Antibody recognition of a bacterial rhodanese domain: a study in replacements

How does an antibody hold a surface that is greasy in one spot and charged in the next? The target is a rhodanese domain-containing protein from Bacteria, and the site in question poses that problem. Small and oily side chains offer little to grip except shape, while lysines and acids around them lose water on binding and need partners in return. The binder is an antibody Fv, a heavy and a light variable domain. Structures here are computed models, and whether each change helps, hurts or leaves binding alone is likewise a computed judgement, not a measurement.

Target sequence: MHKTISTEELKKKLDARGADFILVDVLSKEKYAARHVPGAKNIPETPDYAKTFEAALQVPKETEIAVYCSSSTCHASVRAADTLEKAGYTNVLHYKDGIAGWEQAGLAFTPAE
Starting design, heavy then light: VH: QVQLVQSGAEVKKPGSSVKVSCKASGYTFTAYPMHWVRQAPGQGLEWIGYIFLVLDEIEYNQKFKDKATITADESTNTAYMELSSLRSEDTAVYYCARNGYGLAYWGQGTLVTVSS VL: DIQMTQSPSTLSASVGDRVTITCSASSSVRFLHWYQQKPGKAPKLLIYTRSRLQSGVPARFSGSGSGTEFTLTISSLQPDDFATYYCHQYFYLPYTFGQGTKVEVK

Computed backbone of the complex, before any changes:
Amino acid sequence: MHKTISTEELKKKLDARGADFILVDVLSKEKYAARHVPGAKNIPETPDYAKTFEAALQVPKETEIAVYCSSSTCHASVRAADTLEKAGYTNVLHYKDGIAGWEQAGLAFTPAE
Amino acid sequence: QVQLVQSGAEVKKPGSSVKVSCKASGYTFTAYPMHWVRQAPGQGLEWIGYIFLVLDEIEYNQKFKDKATITADESTNTAYMELSSLRSEDTAVYYCARNGYGLAYWGQGTLVTVSS
Amino acid sequence: DIQMTQSPSTLSASVGDRVTITCSASSSVRFLHWYQQKPGKAPKLLIYTRSRLQSGVPARFSGSGSGTEFTLTISSLQPDDFATYYCHQYFYLPYTFGQGTKVEVK
């Protein structure tokens, strides 16, 4: 069972622009390019996700990381969170509501429309 | 142990092109981004772009998007950067670098000199 | 683009001095790294993620700061430390370097 983060908590962390918080969108490159939560890094789900993630970010395992996908019914983000925890990342959060939750809160995406 | 070995120095005329190579060993070539960085004589470091094969991803600094073309050959573990329409201000040392925490592994550099 | 401005551009110092180099970002950055470069050589990573020492780097080097203001400190300058130092942000594209700080013999 993964720790979760709400839309309000996520917005607060992103607004603070803290050096140690990372937001990861696990959706395809195409979906990320179409729209994503501002400040998110795209690391699409791959067969060896923990290895790809480590290579992409190269951050300490205690780094605070939130992962998300399209909605609370999207399983890619929970799989990603589970994989990262098993690989030794100690501070993984699941943004369960994802794109849908961000939209429901009326918050802006990148790219802006 | 990670090694990045670059092609030798080049002297080129304005308007021509050059392709610099970076042969990697000691790690799974496709699994990590390969970066390119330039340093003009007496100047600082500038990031050009990277190629990250496992994600099918190539990214450029917009300053260099029309100047540099980054490619790779998985069969030879070699990254390439081609510079087109060379001008005298393109004279620089060009480095390849692989990430770790930061840019942890660097090639020896390739001097490209553009002169009439 | 996030601009990284180092201060000073050149610093004259003697062996044993405490040396401080600053790096200012035009907006908040997440990953700030420091590199050392000697003439004719490739850069060498010293500090990653603001304050973490790369393997093999002497303990006299330290990094600090957050947000937009960062420092590299050499607690007691050694002969091997005369070089040019660069800061580098590695999260927001394009990844940008500071212009460099040359530390030279007084």

Residues are numbered sequentially along each chain. In the starting model, heavy Tyr32 and Phe52 lie on target Ala55, and heavy Leu55 covers Pro44 and Thr52. Heavy Tyr101 rests on Gln58 and Val59. Light Phe31 and Phe91 share Ile22, light Arg50 and Arg52 form salt bridges with Asp20 and Glu62, and light Tyr95 hydrogen-bonds to Lys41. This design is the first running best; a candidate replaces it only if predicted to bind better.

In terms of binding, is the heavy Y101W variant an improvement or a regression over the running best?
Prediction: a regression, so Tyr101 stays. In CDR-H3, Tyr101 packs on target Gln58 and Val59. Trp101 keeps both contacts and adds a hydrogen bond from its backbone to Gln58. The listed contacts therefore don't explain the loss.

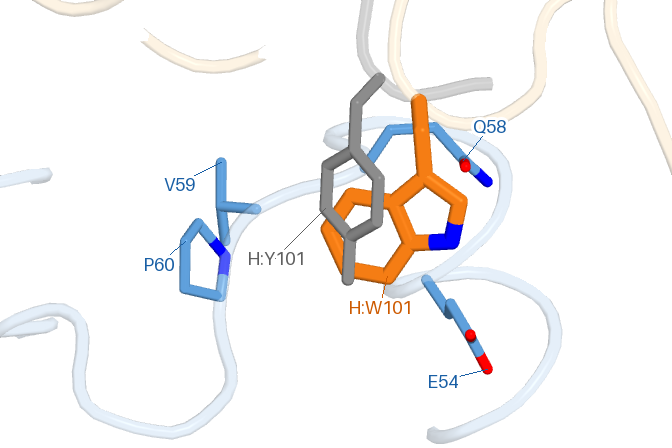
Close-up of heavy Y101W, with the old side chain gray, the new one orange and target residues Glu54, Gln58, Val59 and Pro60 blue. The close-ups each come from a single predicted structure, whose polar contacts are dashed; the text follows the consensus of the predictions, so the two can differ.

Does combining heavy A31S/E57D with light R50E/Y92N undermine what the running best already does well against the target?
Prediction: yes, severely, and none of the four is kept. Light Arg50 had a salt bridge with target Asp20; Glu50 would set like charge against like, a plausible part of the problem. Heavy Ala31 and Glu57 made only slight contact, and light Tyr92 none that lasted. The model finds no reliable pose, so blame can't be divided.

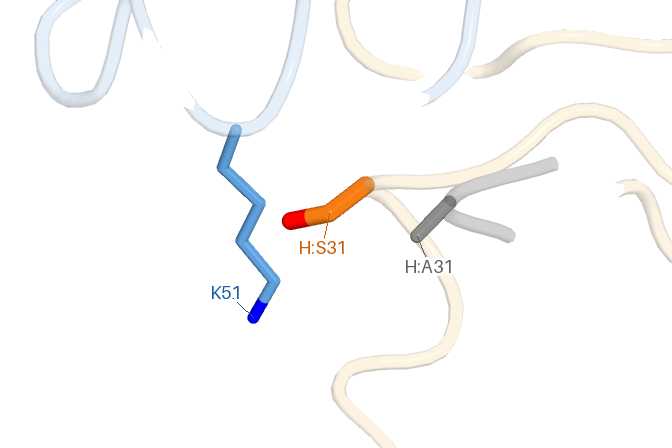
Close-up of heavy A31S near target Lys51.

How does combining heavy Y32M/E57L/Y101P with light F91H alter the way the binder recognises the target?
Prediction: recognition worsens greatly, and the running best is unchanged. Three aromatic side chains go at once: heavy Tyr32 from target Ala55, heavy Tyr101 from Gln58 and Val59, and light Phe91 from Ile22 and Lys41. Losing so much flat, greasy surface probably hurts, but with four replacements and no dependable pose, no single culprit emerges.

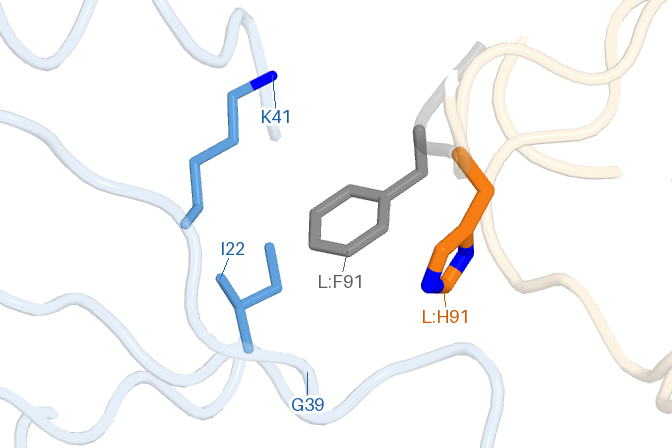
Close-up of light F91H, laid onto the earlier design's pose, with target residues Ile22, Gly39 and Lys41.

In terms of binding, is the heavy A31L variant an improvement or a regression over the running best?
Prediction: a regression, and Ala31 stays. This CDR-H1 alanine only grazes target Lys51 and Ala55. Leucine is larger and greasy but offers nothing to a lysine's charge, which may be why the added bulk doesn't pay. The variant's pose is uncertain.

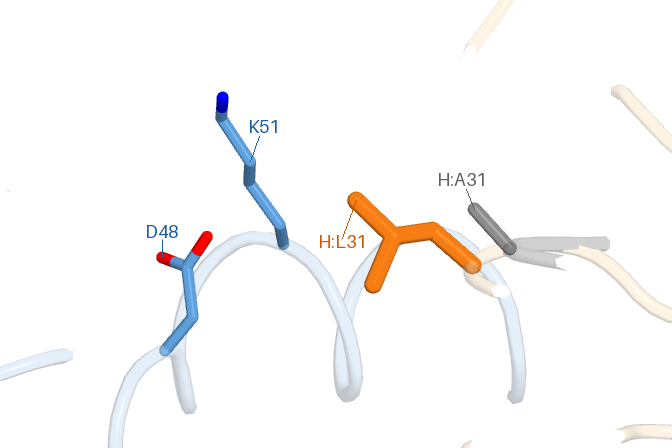
Close-up of heavy A31L, with target residues Asp48 and Lys51.

Does combining heavy V54K/L55P/Y101I with light Y92F undermine what the running best already does well against the target?
Prediction: yes, by a wide margin, and all four are dropped. Heavy Leu55 packs on target Pro44 and Thr52, and heavy Tyr101 on Gln58 and Val59, so two established contacts are disturbed together. Proline is also a rigid residue to place in a CDR-H2 loop, a possible factor. Without a trustworthy pose, the individual effects can't be separated.

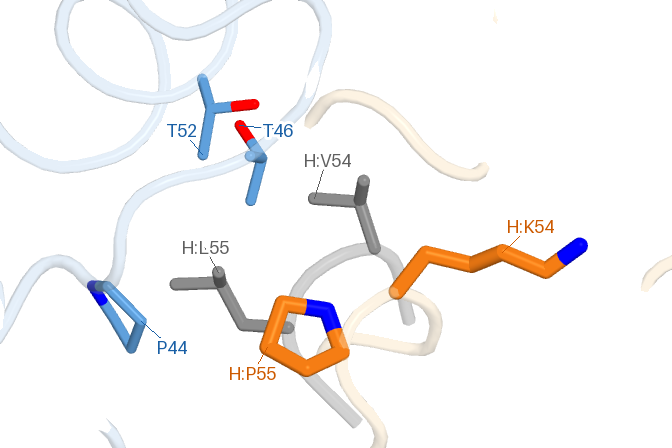
Close-up of heavy L55P and V54K, laid onto the earlier design's pose, with target residues Pro44, Thr46 and Thr52.

How does heavy Y101N alter the way the binder recognises the target?
Prediction: recognition worsens greatly, and Tyr101 stays. Here the replacement stands alone, so the loss belongs to it. Asparagine is small and polar, and presumably can't supply the aromatic surface that tyrosine lays on target Gln58 and Val59. The variant yields no settled pose.

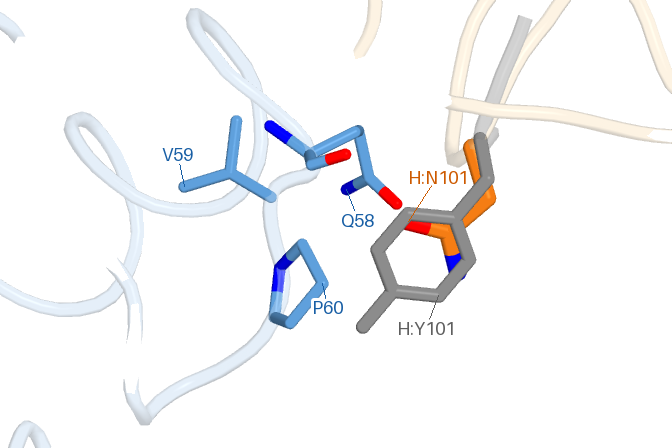
Close-up of heavy Y101N, laid onto the earlier design's pose, with target residues Gln58, Val59 and Pro60.

In terms of binding, is the heavy A31D variant an improvement or a regression over the running best?
Prediction: an improvement, and Asp31 joins the running best. Where alanine only grazed target Lys51, aspartate packs on it and forms a salt bridge. Opposite charges meeting is the likely reason. Light Phe91 also gains packing on Leu57.

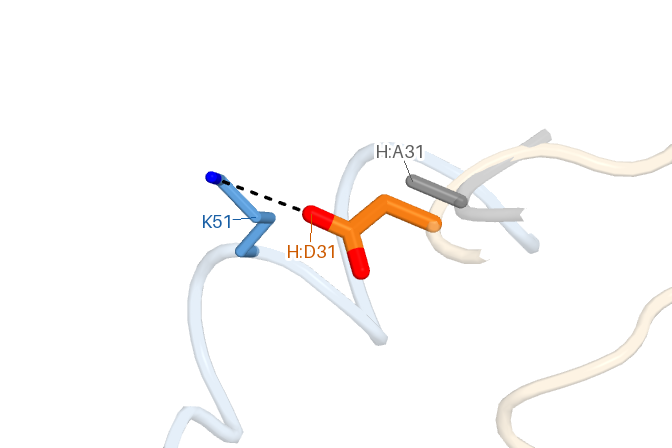
Close-up of heavy A31D, with target residue Lys51.

Does combining heavy D31S/V54Y with light R50F/R52G undermine what the running best already does well against the target?
Prediction: yes, badly, and the running best keeps its own residues. Three salt bridges lose their binder side: heavy Asp31 with target Lys51, light Arg50 with Asp20, and light Arg52 with Glu62. Removing that much charge pairing probably matters, though the four replacements can't be ranked and the pose is unreliable.

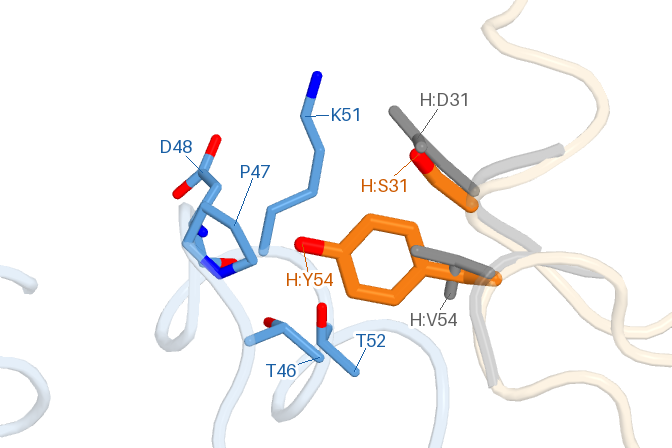
Close-up of heavy V54Y and D31S, laid onto the earlier design's pose, with target residues Thr46, Pro47, Asp48, Lys51 and Thr52.

How does light R30K alter the way the binder recognises the target?
Prediction: recognition improves, and Lys30 is carried forward. In CDR-L1, the arginine side chain hydrogen-bonds to the backbone of target Ala19 and Phe21; lysine, equally positive, bonds to that of Gly18 and Phe21. Light Ser28 gains a bond to the backbone of Arg17, while heavy Pro33 loses packing on Ala55. These modest shifts don't clearly account for the gain.

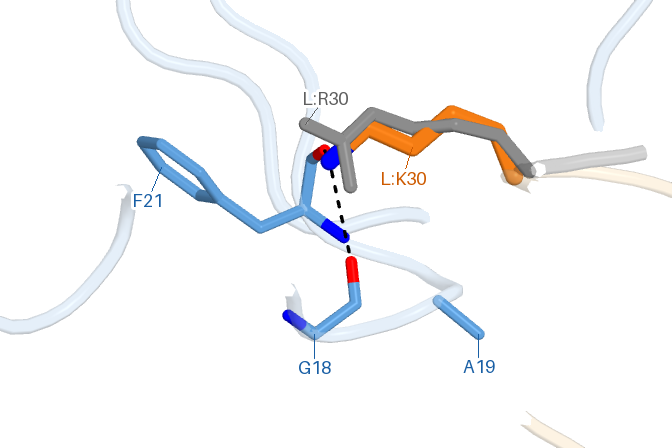
Close-up of light R30K, with target residues Gly18, Ala19 and Phe21.

In terms of binding, is the heavy T30S variant an improvement or a regression over the running best?
Prediction: neither; it performs about on par, and Thr30 remains. Neither side chain has a steady contact with the target, and both are small and polar, which fits the small effect. The light Ser28 bond to Arg17 disappears without a clear cost.

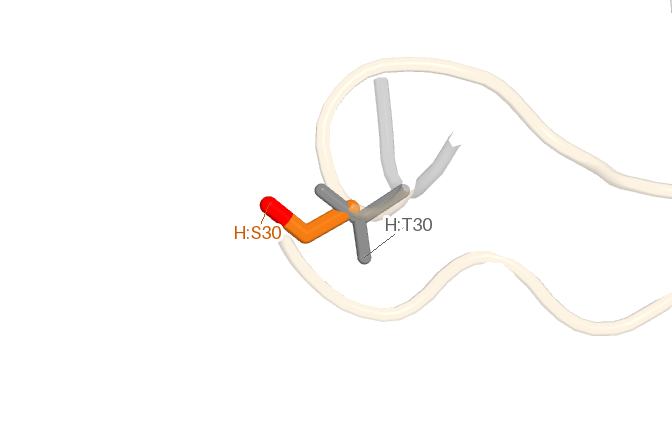
Close-up of heavy T30S, with no target residue close enough to be drawn.

Does light L93S undermine what the running best already does well against the target?
Prediction: no, it roughly keeps pace, though it isn't adopted. Light residue 93 sits in CDR-L3 but has no steady target contact as leucine or as serine. Swapping greasy for polar there probably matters little because the target isn't touched.

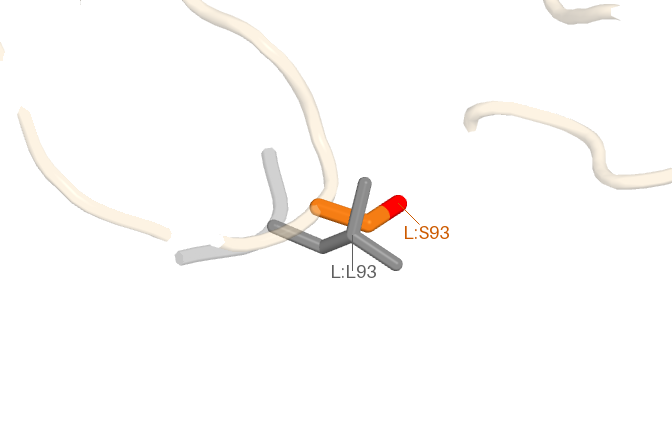
Close-up of light L93S, with no target residue close enough to be drawn.

How does combining heavy T28I/Y101L with light R50D/F91L alter the way the binder recognises the target?
Prediction: recognition worsens greatly, and none of the four is kept. The pose shifts. Heavy Leu101 holds only target Gln58, where tyrosine also reached Val59 and Pro60. Light Leu91 keeps Ile22 but loses Lys41 and Leu57, and light Asp50 loses the salt bridge with Asp20. Light Lys30 loses its backbone bonds too. Less aromatic surface and a repelling charge may both contribute, in unknown shares.

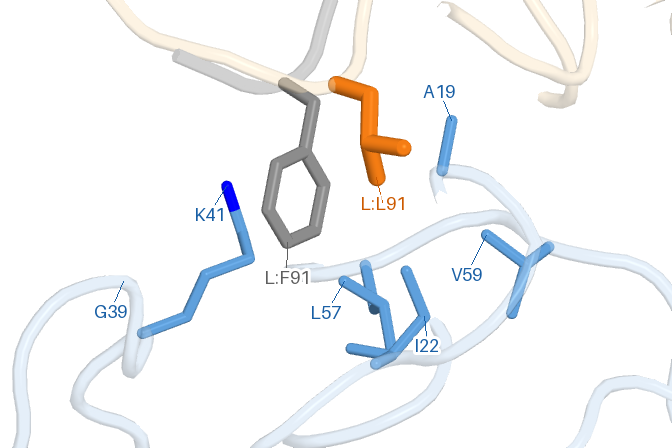
Close-up of light F91L, with target residues Ala19, Ile22, Gly39, Lys41, Leu57 and Val59.

In terms of binding, is the variant combining heavy N99T with light F31Y/R50T/Y95Q an improvement or a regression over the running best?
Prediction: an improvement, and all four are carried forward together. Light Tyr31 packs on target Val59 and Pro60 and hydrogen-bonds to Thr63; phenylalanine had no hydroxyl to offer. Heavy Thr99 packs on Gln58 but gives up asparagine's bond to the Ala55 backbone. Light Thr50 and Gln95 lose the contacts with Asp20 and Lys41. The gains seem to outweigh these losses, but no replacement can claim the credit alone.

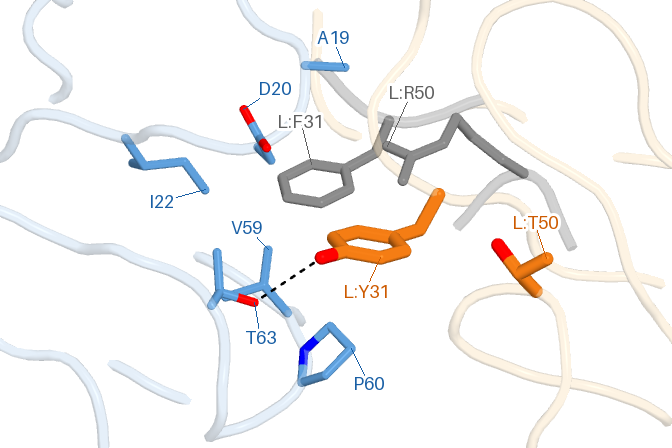
Close-up of light F31Y and R50T, with target residues Ala19, Asp20, Ile22, Val59, Pro60 and Thr63.

Does combining heavy Y32R/P33A/L55M with light S28Y undermine what the running best already does well against the target?
Prediction: yes, it undermines it, and the four are set aside. Heavy Met55 actually touches more of the target, adding Ile43 and Ala56 to Pro44 and Thr52. Heavy Arg32, however, leaves Lys51 for Ala55, and heavy Val54 loses Thr46. Bringing a positive arginine near Lys51 may be unfavorable, but the set doesn't isolate it.

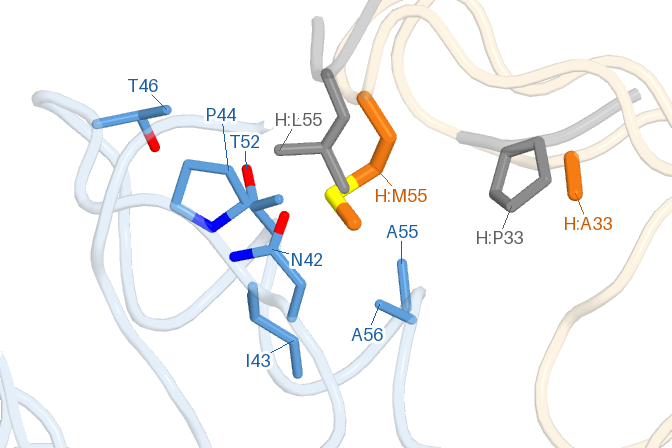
Close-up of heavy L55M and P33A, with target residues Asn42, Ile43, Pro44, Thr46, Thr52, Ala55 and Ala56.

How does light F91D alter the way the binder recognises the target?
Prediction: recognition worsens, and Phe91 stays. Aspartate keeps the backbone hydrogen bond to target Lys41 but loses packing on Ile22, Lys41, Leu57 and Val59. A small charged side chain probably can't replace an aromatic ring in such greasy company. Light Lys30 also loses its bond to the Phe21 backbone.

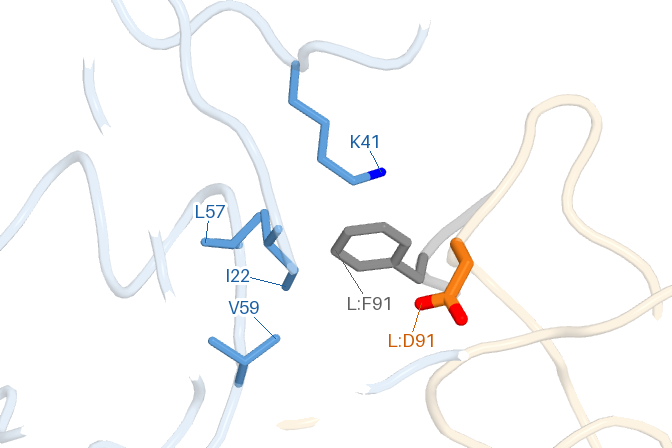
Close-up of light F91D, with target residues Ile22, Lys41, Leu57 and Val59.

The overall best is therefore the running best that carries heavy A31D/N99T and light R30K/F31Y/R50T/Y95Q. It is predicted to bind far better than the starting design, with a confident modelled interface.

Best design, heavy then light: VH: QVQLVQSGAEVKKPGSSVKVSCKASGYTFTDYPMHWVRQAPGQGLEWIGYIFLVLDEIEYNQKFKDKATITADESTNTAYMELSSLRSEDTAVYYCARTGYGLAYWGQGTLVTVSS VL: DIQMTQSPSTLSASVGDRVTITCSASSSVKYLHWYQQKPGKAPKLLIYTTSRLQSGVPARFSGSGSGTEFTLTISSLQPDDFATYYCHQYFYLPQTFGQGTKVEVK

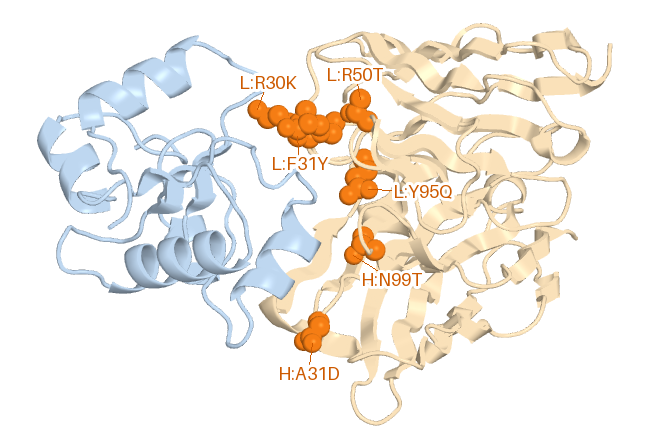
The whole final complex, with the target pale blue, the binder pale orange and the side chains that differ from the start as orange spheres.

What does this target want from a binder? The predictions favor an acid at heavy 31, where aspartate pairs with target Lys51; leucine does worse there, and serine appears only in failing combinations. They favor tyrosine at heavy 101, over Gln58 and Val59: asparagine alone is far worse, and even tryptophan falls short. They favor phenylalanine at light 91, in the pocket of Ile22, Leu57 and Val59, since aspartate alone loses ground and histidine and leucine appear only in failing sets.

At light 30, lysine is preferred to arginine, for reasons the contacts leave open. Tyrosine at light 31 looks promising but was tested only in company. Light 50 can apparently give up its salt bridge with Asp20, at least alongside the other changes made with it; acids there appear only in failing sets. Keeping leucine at heavy 55 and arginine at light 52, which pairs with Glu62, is prudent rather than proven. The replacements tried at heavy 30 and light 93, away from the target, change little. Above all, avoid trading the central aromatics for small or charged side chains, and avoid placing like charges together.